Q: The target is an SIS domain-containing protein, with this sequence: MDDLLKRVQVTDGNGTAIPVDEGAAQAVARLLAVKAGPGKVMLVGNGGSAAIASHLQNDLGGGVGVRAMVFTGESSLTARANDFGYESVFERPVALWAEPGDLLVAISSSGKSENILRAARTARKKGCAVITFSGFRADNPLRALGDLNFYVPSGEYGYVESAHAVIGHFLTDAAMKPRVKPEASRD

The starting design is a minibinder of 89 residues: SDDDDDEKFNKKVIKELMKFIKKAIKKEGVKGKKAKEAEKVAKLIVEVVINIGSDYLLTALVKILKEFGVTKLKAEDVLEELEKIVEKN

A model of the two together, with the target as the first chain:
């Protein structure tokens, strides 16, 4: 686990490598920019990455205080898959809910999942910032779609998913203010 | 107590750094709703900067401010001002 986190690679929207700590700071700044305005964070992922997206949604809302959504409610997910195809299950709600100033967080261990790629492309068209989390192959297509791209150089689902979850916790912890003290003086 | 002194110090540093940033925003001609939004974003990021002490967050702040039309302010200028404020207090 620790060795994989040391090997995490971050690139910007032009594909330029940047230090991991700089990438984390940019992600935190984006989360805070969304919090300051009327926007929201949307998170998408499949399987274990859907679990990571849901966990981040909770930490963003409850901890950071930013509006965050996922689109994995079972009845609506199965209806979208049945009616429009599995490849569109995230693209469609992103198209409906995305507004300029929103952020999409797209999570895919392979970086090749069509439903995640479509969601990311749609978010870009709608004027959203996009942050990606990927792994497996260095040349995966998801890595080319974010303004900021966290890549874990491993072919193992367990390592990639664990690293993504740890990065997510780091970002939400860093973005979280100290617990608000009701009796604290505010000037 | 020591916690109260730390909170007062942090609040003073945040307030003074925000004065500098607000002046920079105004100097570059950014006005109205755009300026208010830029100041709000900057305040949230500055609050985290003071709590964590990350120079990378100052760079990220400046990059975000470019989206609001604040293009001349540099991370080095913000860092230098922060250092002056901390040394003064």
């Amino acid at each position: 686990m620790d060795d994989l986190l040391k090997r995490v690679q971050v690139t910007d929207g032009n594909g330029t490598a940047i230090p991991v700590d700089e990438g984390a700071a940019q992600a935190v700044a984006r989360l805070l920019a969304v919090k300051a305005g009327p926007g929201k964070v949307m998170l998408v992922g499949n399987g274990g990455s859907a679990a990571i997206a849901s966990h981040l949604q909770n930490d963003l809302g409850g901890g950071v205080g930013v509006r965050a959504m996922v689109f994995t409610g079972e009845s609506s997910l199965t209806a979208r898959a049945n009616d429009f195809g599995y490849e569109s299950v995230f693209e469609r709600p992103v198209a409906l809910w995305a507004e300029p100033g929103d952020l999409l967080v797209a999570i895919s261990s392979s970086g090749k999942s069509e439903n995640i790629l479509r969601a990311a492309r749609t978010a870009r068209k709608k004027g959203c910032a996009v942050i990606t989390f990927s792994g497996f192959r260095a040349d995966n297509p998801l890595r080319a779609l974010g303004d900021l791209n966290f890549y874990v150089p491993s072919g193992e689902y367990g390592y990639v998913e664990s690293a993504h979850a740890v990065i997510g916790h780091f970002l939400t912890d860093a973005a979280m203010k100290p617990r608000v003290k009701p009796e604290a003086s505010r000037d | 107590s020591d916690d109260d002194d730390d909170e007062k110090f942090n609040k003073k540093v945040i307030k003074e750094l925000m004065k500098f940033i607000k002046k920079a925003i105004k100097k570059e001609g950014v006005k109205g709703k755009k300026a208010k939004e830029a100041e709000k974003v900057a305040k949230l990021i500055v609050e985290v900067v003071i709590n964590i002490g990350s120079d990378y967050l100052l760079t990220a702040l400046v990059k975000i401010l470019k989206e609001f039309g604040v293009t001349k302010l540099k991370a080095e200028d913000v860092l230098e001002e922060l250092e002056k404020i901390v040394e003064k207090n």

Where do they meet?

A: The site covers the target's helical stretch from Asp21 to Ala36, nearby Pro19, and residues around Lys177. Binder helices 2 and 3 lay nonpolar side chains against target Ala25, Val28, Ala29, Leu32, Ala33 and Ala36, with salt bridges to target Arg30 and Lys177. All complexes here are models, and each binding outcome is a prediction from them, not a measurement. Each round is compared with the baseline, the best design so far.

Q: Round 1 makes K40Y and K63T. Binder Lys40 packs against target Ala36 and hydrogen-bonds to its backbone, while Lys63 grazes target Gln26. What happens?

A: The calculation strongly disfavors the pair, and no reliable pose emerges. Tyrosine may be unable to reproduce the flexible lysine's hydrogen bond, though either replacement could be responsible.

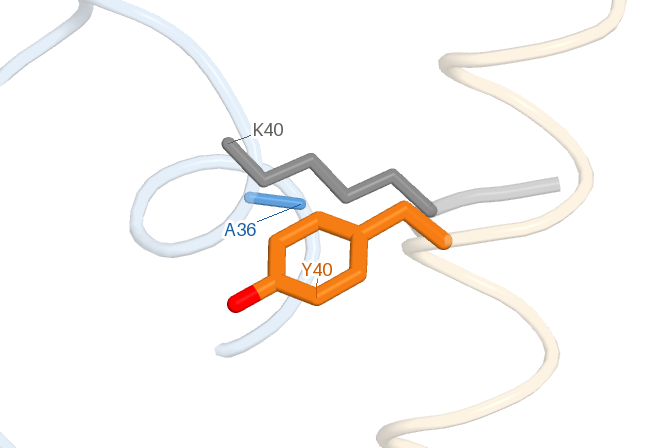
K40Y beside target Ala36, with the old side chain gray, the new one orange and target residues blue. Only one of the repeated predictions is pictured each time, with dashes for its possible hydrogen bonds; a bond that most other predictions lack is treated as absent in the text.

Q: Round 2 tries L17F and E37L, where neither binder residue has a steady target contact. Does that matter?

A: Computed binding goes up, and this becomes the baseline. Leu37 now rests on target Ala36, and binder Leu57 gains target Ala29. Leucine plausibly suits alanine's methyl group better than glutamate does, but Phe17, still off the interface, might contribute through the fold.

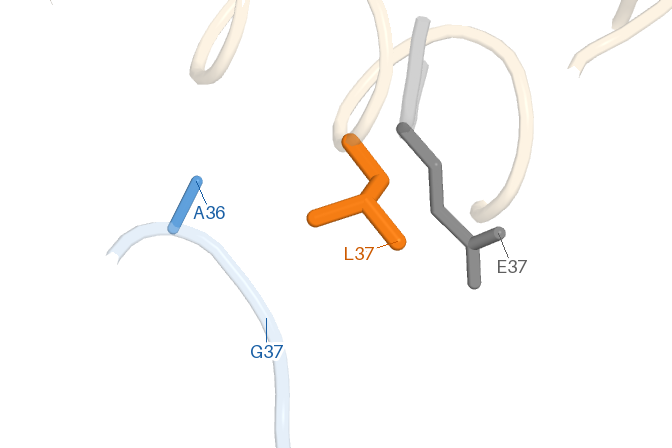
E37L with target Ala36 and Gly37.

Q: Round 3 brings Y56K and E67W. Binder Tyr56 lies against target Pro19, Asp21 and Glu22, and Glu67 forms a salt bridge with target Arg30. What is predicted?

A: Much weaker binding, with no trustworthy placement of the binder. Losing a broad ring and a charge pair together probably outweighs any attraction between lysine and the target's acids.

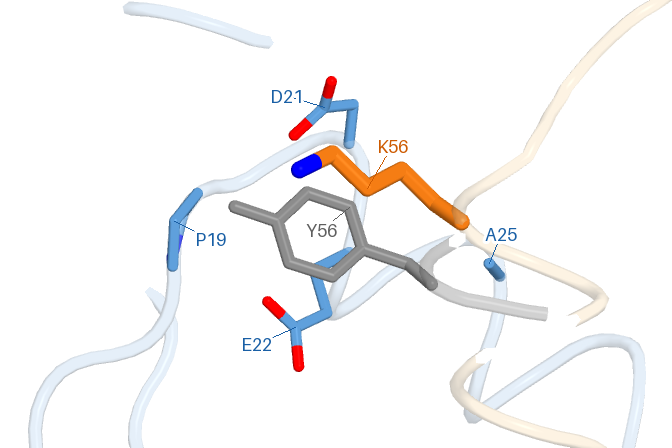
Y56K with target Pro19, Asp21, Glu22 and Ala25.

Q: In round 4, E47D and E67D shorten two binder glutamates. Glu47 has no steady contact in this baseline, and Glu67 pairs with target Arg30. How does that fare?

A: Predicted affinity is far lower, and the pose is uncertain. Aspartate keeps the charge, but its shorter reach and poorer helix propensity may both count against it.

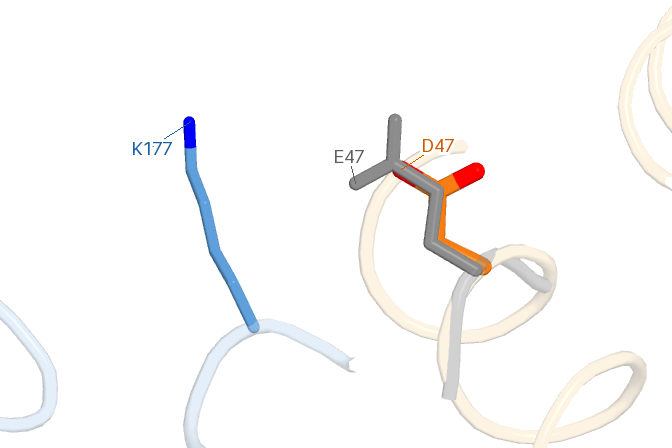
E47D near target Lys177.

Q: Round 5 combines N10P, away from the target, with Y56R, replacing the ring against target Pro19, Asp21 and Glu22. And the result?

A: It is expected to hurt greatly. Arg56 forms salt bridges with target Asp21 and Glu22 but loses Pro19, while binder Ala60 and Lys63 pick up target Ala25 and Gln26. The bridges may not repay the lost ring, or proline may disrupt binder helix 1.

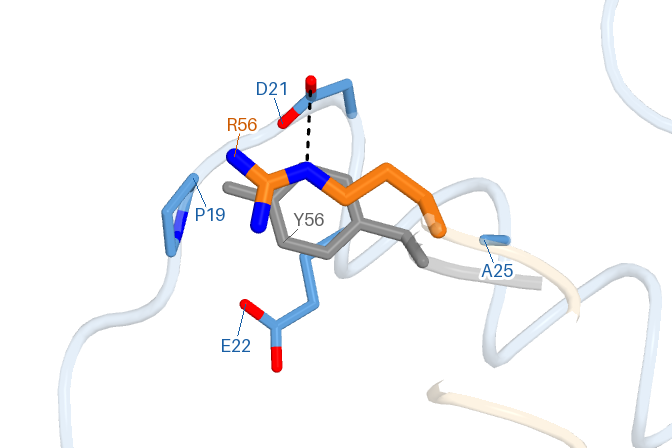
Y56R with target Pro19, Asp21, Glu22 and Ala25.

Q: Round 6 is L44Y with Y56H. Binder Leu44 touches target Lys35 and Ala36, and Tyr56 has the same three partners. What follows?

A: Computed binding goes down. Tyr44 adds target Leu32, whereas His56 keeps Asp21 and Glu22 but misses Pro19. The smaller ring may cover this patch less well, though its effect is not isolated.

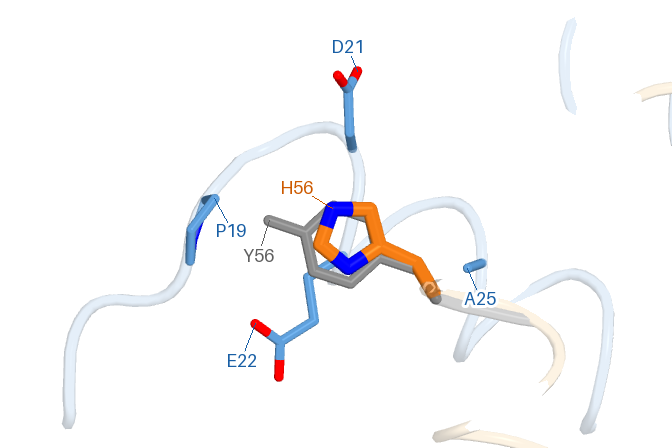
Y56H with target Pro19, Asp21, Glu22 and Ala25.

Q: Round 7 makes D3W, L37V, K40D and V48F. Binder Asp3 brushes target Lys181, Leu37 and Lys40 engage target Ala36, and Val48 meets target Leu32. What does the calculation say?

A: It disfavors the set heavily and yields no dependable pose. Aspartate cannot donate lysine's side-chain hydrogen bond, and phenylalanine may crowd target Leu32, but four replacements leave the cause open.

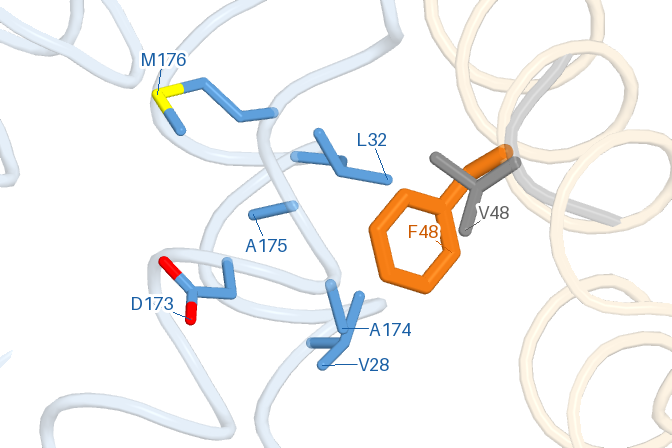
V48F, overlaid on the baseline pose, near target Val28, Leu32 and Ala174.

Q: Round 8 has N51I and A60V, at binder residues touching target Pro178 and Gln26 respectively. What comes of it?

A: They are predicted to weaken binding sharply, leaving the binder's position unresolved. Ala60 sits close against the target helix, where a branched side chain may fit poorly. Ile51 could also be responsible.

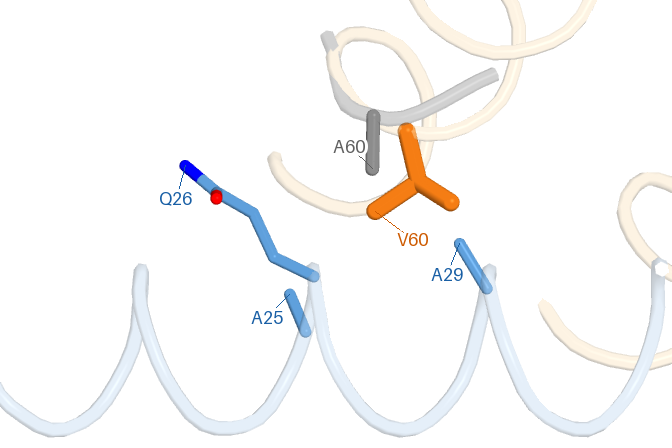
A60V, overlaid on the baseline pose, with target Ala25, Gln26 and Ala29.

Q: Round 9 tries S1T, L44M, N51D and E67D. Binder Ser1 makes no steady contact, Leu44 meets target Lys35 and Ala36, Asn51 meets target Pro178, and Glu67 bridges to target Arg30. Which way does it go?

A: Computed binding falls a long way. Met44 and Asp51 keep their partners, but Asp67 hardly reaches Arg30, suggesting that length matters there. Binder Leu37 and Ile64 also lose target Ala36 and Ala33, although Lys63 gains target Gln26.

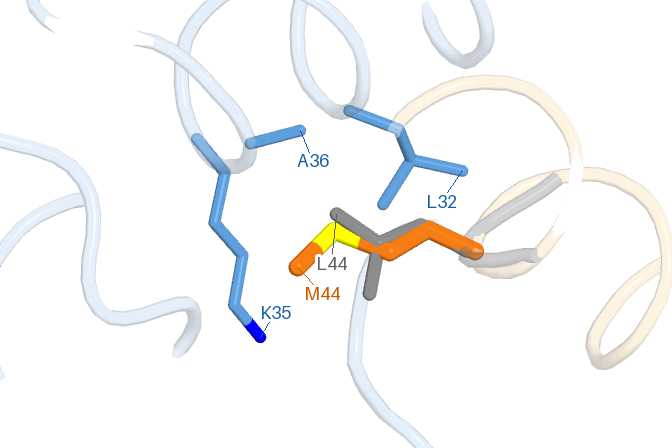
L44M with target Leu32, Lys35 and Ala36.

Q: Round 10 makes L37P and K40R. Both binder residues contact target Ala36, Lys40 with its backbone hydrogen bond. What is the effect?

A: Predicted affinity is about the same, so the baseline stays. Arg40 preserves the packing and hydrogen bond, as a long donor might. Pro37 only skims target Ala36, and binder Val41 loses it, apparently at little net cost.

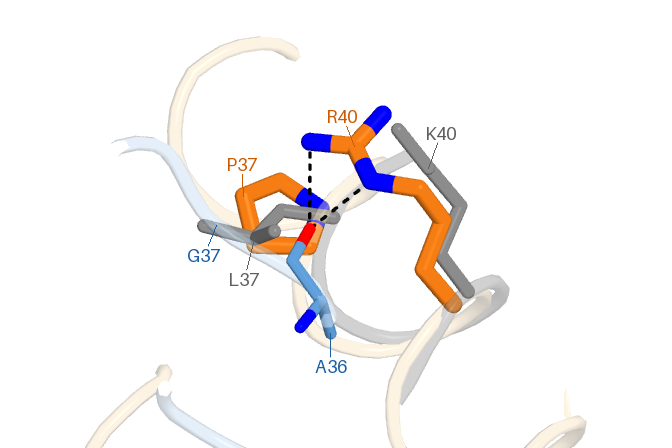
K40R and L37P with target Ala36 and Gly37.

Q: Round 11 pairs V41I with E87A. Binder Val41 sits on target Ala33 and Ala36, and Glu87 is off the interface. How do they do?

A: The calculation favors them, and both are carried forward. Ile41 keeps the same partners, while binder Ile64 loses target Ala33. The extra carbon may fill the space over the alanines better, but Ala87 could help by stabilizing its helix.

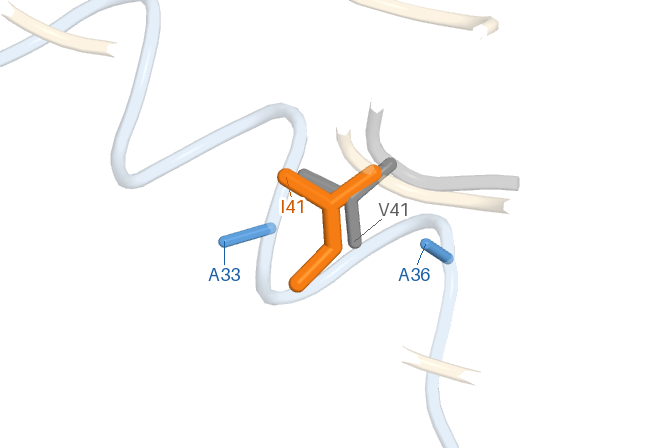
V41I with target Ala33 and Ala36.

Q: Round 12 introduces L44E and F68K. Binder Leu44 now touches target Leu32, Lys35 and Ala36, and Phe68 has no steady target contact. What happens?

A: Predicted affinity is much lower. The binder adopts a different pose, with Glu44 grazing target Gln26 and Lys68 bridging to target Glu22. Phe68 may support the binder's own core, or either new charge may encourage the shift.

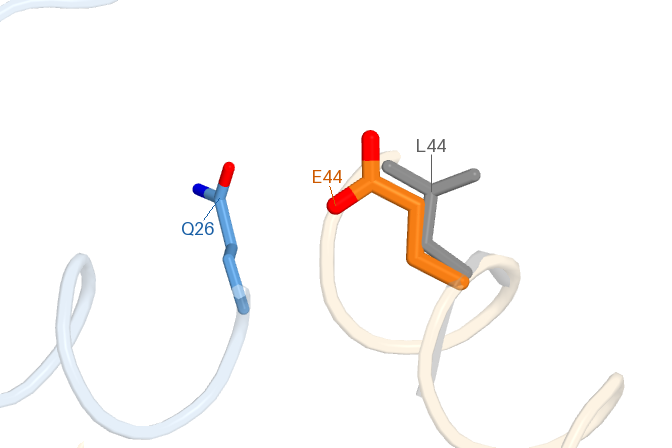
L44E near target Gln26, with the old binder overlaid on the new pose.

Q: Round 13 makes L37K, Y56D, L57D and A60D. Binder Leu37 contacts target Ala36, Tyr56 covers target Pro19, Asp21 and Glu22, Leu57 meets target Ala25, Val28 and Ala29, and Ala60 meets target Gln26. What is expected?

A: The set is expected to hurt severely, and no credible pose forms. It probably puts charge against nonpolar surface while bringing acids near the target's own.

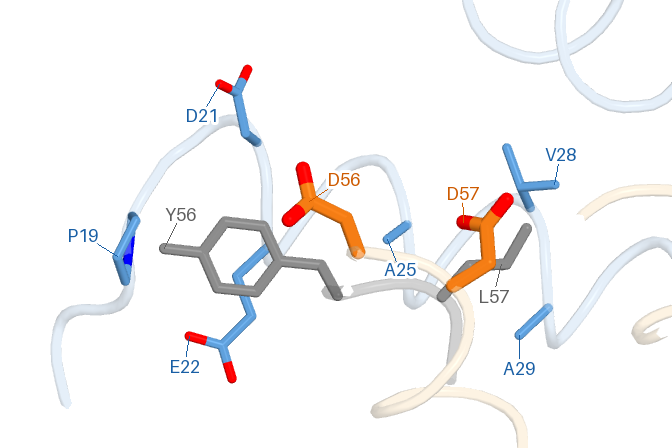
Y56D and L57D, overlaid on the baseline pose, with target Asp21, Glu22, Ala25, Val28 and Ala29.

Q: Round 14 combines D2S, L44E, V49A and V86K. Only binder Leu44 has steady target contacts, with Leu32, Lys35 and Ala36. What is the outcome?

A: The set is predicted to strengthen binding and becomes the baseline. Glu44 gives up Leu32, keeps the other two, and forms salt bridges with target Lys35 and Lys177. Binder Lys63 gains target Gln26, while Leu37 loosens from target Ala36. Pairing with two lysines is a plausible benefit, though not an isolated one. Since L44E also appears in round 12, its companions seem to matter, casting suspicion on F68K.

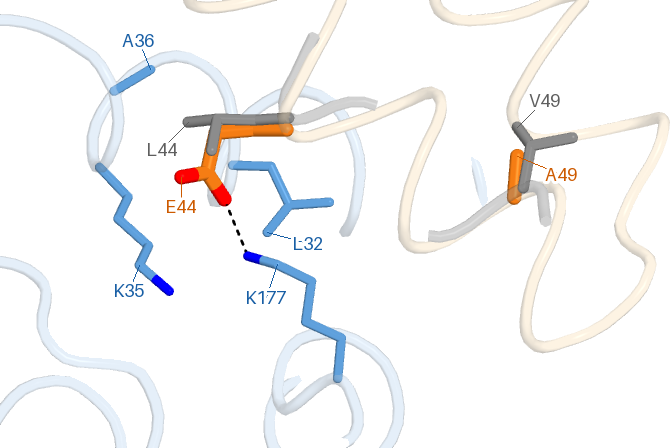
L44E and V49A with target Leu32, Lys35, Ala36 and Lys177.

Q: Round 15 tries L37D and A60S. Binder Leu37 now just brushes target Ala36, Gly37 and Pro38, and Ala60 rests on target Gln26. How does it compare?

A: Computed binding goes down. Asp37 has no steady contact, while Ser60 keeps Gln26 and adds a hydrogen bond to its backbone. That bond may not repay the cost of burying a hydroxyl, or Asp37 may be the liability.

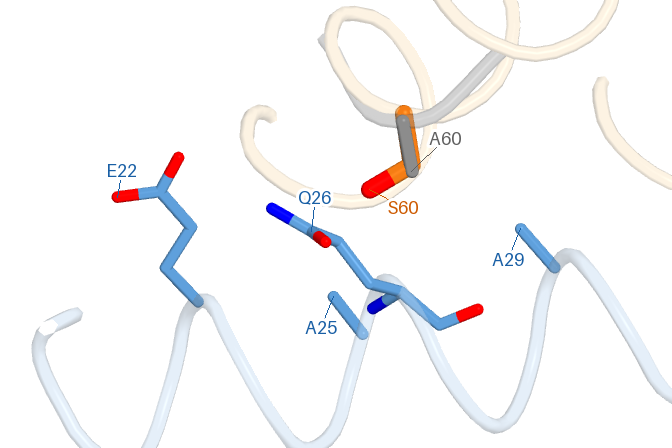
A60S with target Glu22, Ala25, Gln26 and Ala29.

Q: Round 16 makes I41V, E44Y, Y56D and A60V. Binder Ile41 touches target Ala33 and Ala36, Glu44 bridges the two target lysines, Tyr56 now meets target Asp21 and Glu22, and Ala60 meets target Gln26. And this set?

A: It is strongly disfavored by the calculation. Val41 keeps its partners, Tyr44 gains target Leu32 but loses both salt bridges, and Asp56 scarcely touches the target. Val60 adds target Ala25 and Ala29, while binder Ile64 loses Ala29. Binder Leu37 regains target Ala36, and Lys63 switches from target Gln26 to a bridge with Glu22. The added contacts apparently cannot offset the lost charge pairs and ring.

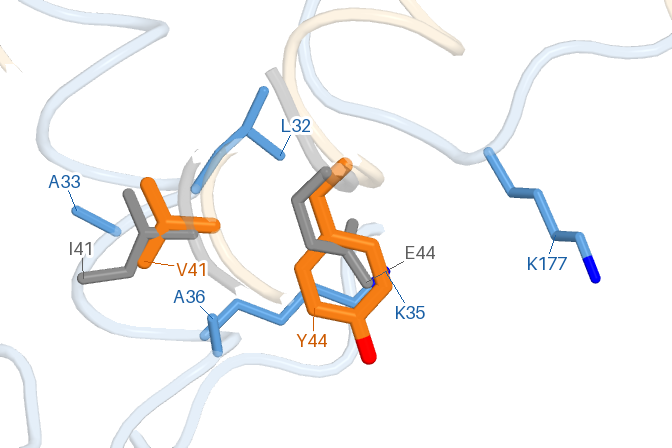
E44Y and I41V with target Leu32, Ala33, Lys35, Ala36 and Lys177.

Q: Round 17 is Y56D with E67R, replacing the binder's ring against target Asp21 and Glu22 and its partner for target Arg30. What is predicted?

A: Far lower affinity, with no convincing pose. Both replacements would face like charges, so repulsion is a likely contributor.

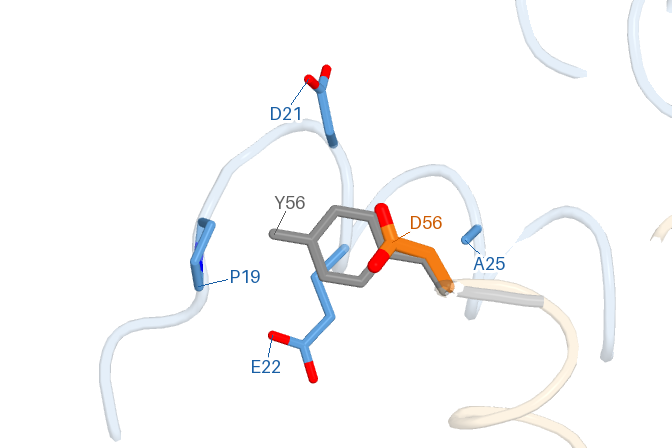
Y56D, overlaid on the baseline pose, with target Pro19, Asp21, Glu22 and Ala25.

Q: Which design is best overall?

A: The one from round 14, carrying D2S, L17F, E37L, V41I, L44E, V49A, V86K and E87A. Its modeled interface is confident, and its predicted affinity is far higher than the start's.

Its sequence is: SSDDDDEKFNKKVIKEFMKFIKKAIKKEGVKGKKAKLAEKIAKEIVEVAINIGSDYLLTALVKILKEFGVTKLKAEDVLEELEKIKAKN

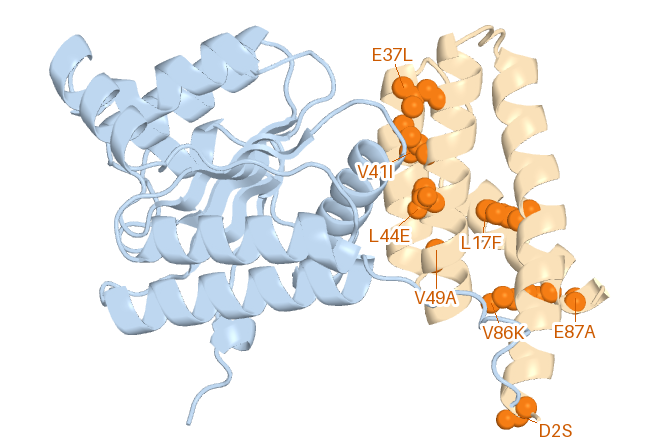
The final complex, with the target pale blue, the binder pale orange and side chains that differ from the start as orange spheres.

Q: What does this target want from a binder?

A: The predictions favor a nonpolar center: binder Ile41, Ile45, Val48, Leu57 and Ile64 over the target's alanines, Val28 and Leu32, with a small Ala60 against target Gln26. Around it, they favor glutamates at binder positions 44 and 47 for target Lys35 and Lys177, and at 67 for target Arg30. Binder position 40 appears to suit a long donor, lysine or arginine, for the backbone of target Ala36. Position 56 appears to prefer tyrosine, since every variant replacing it is disfavored, whatever the charge.

Because the replacements always come in groups, these preferences are inferences. The predictions argue against charge in the nonpolar center, like charges facing each other, shortening binder Glu67 and enlarging binder Ala60, even when a replacement adds contacts.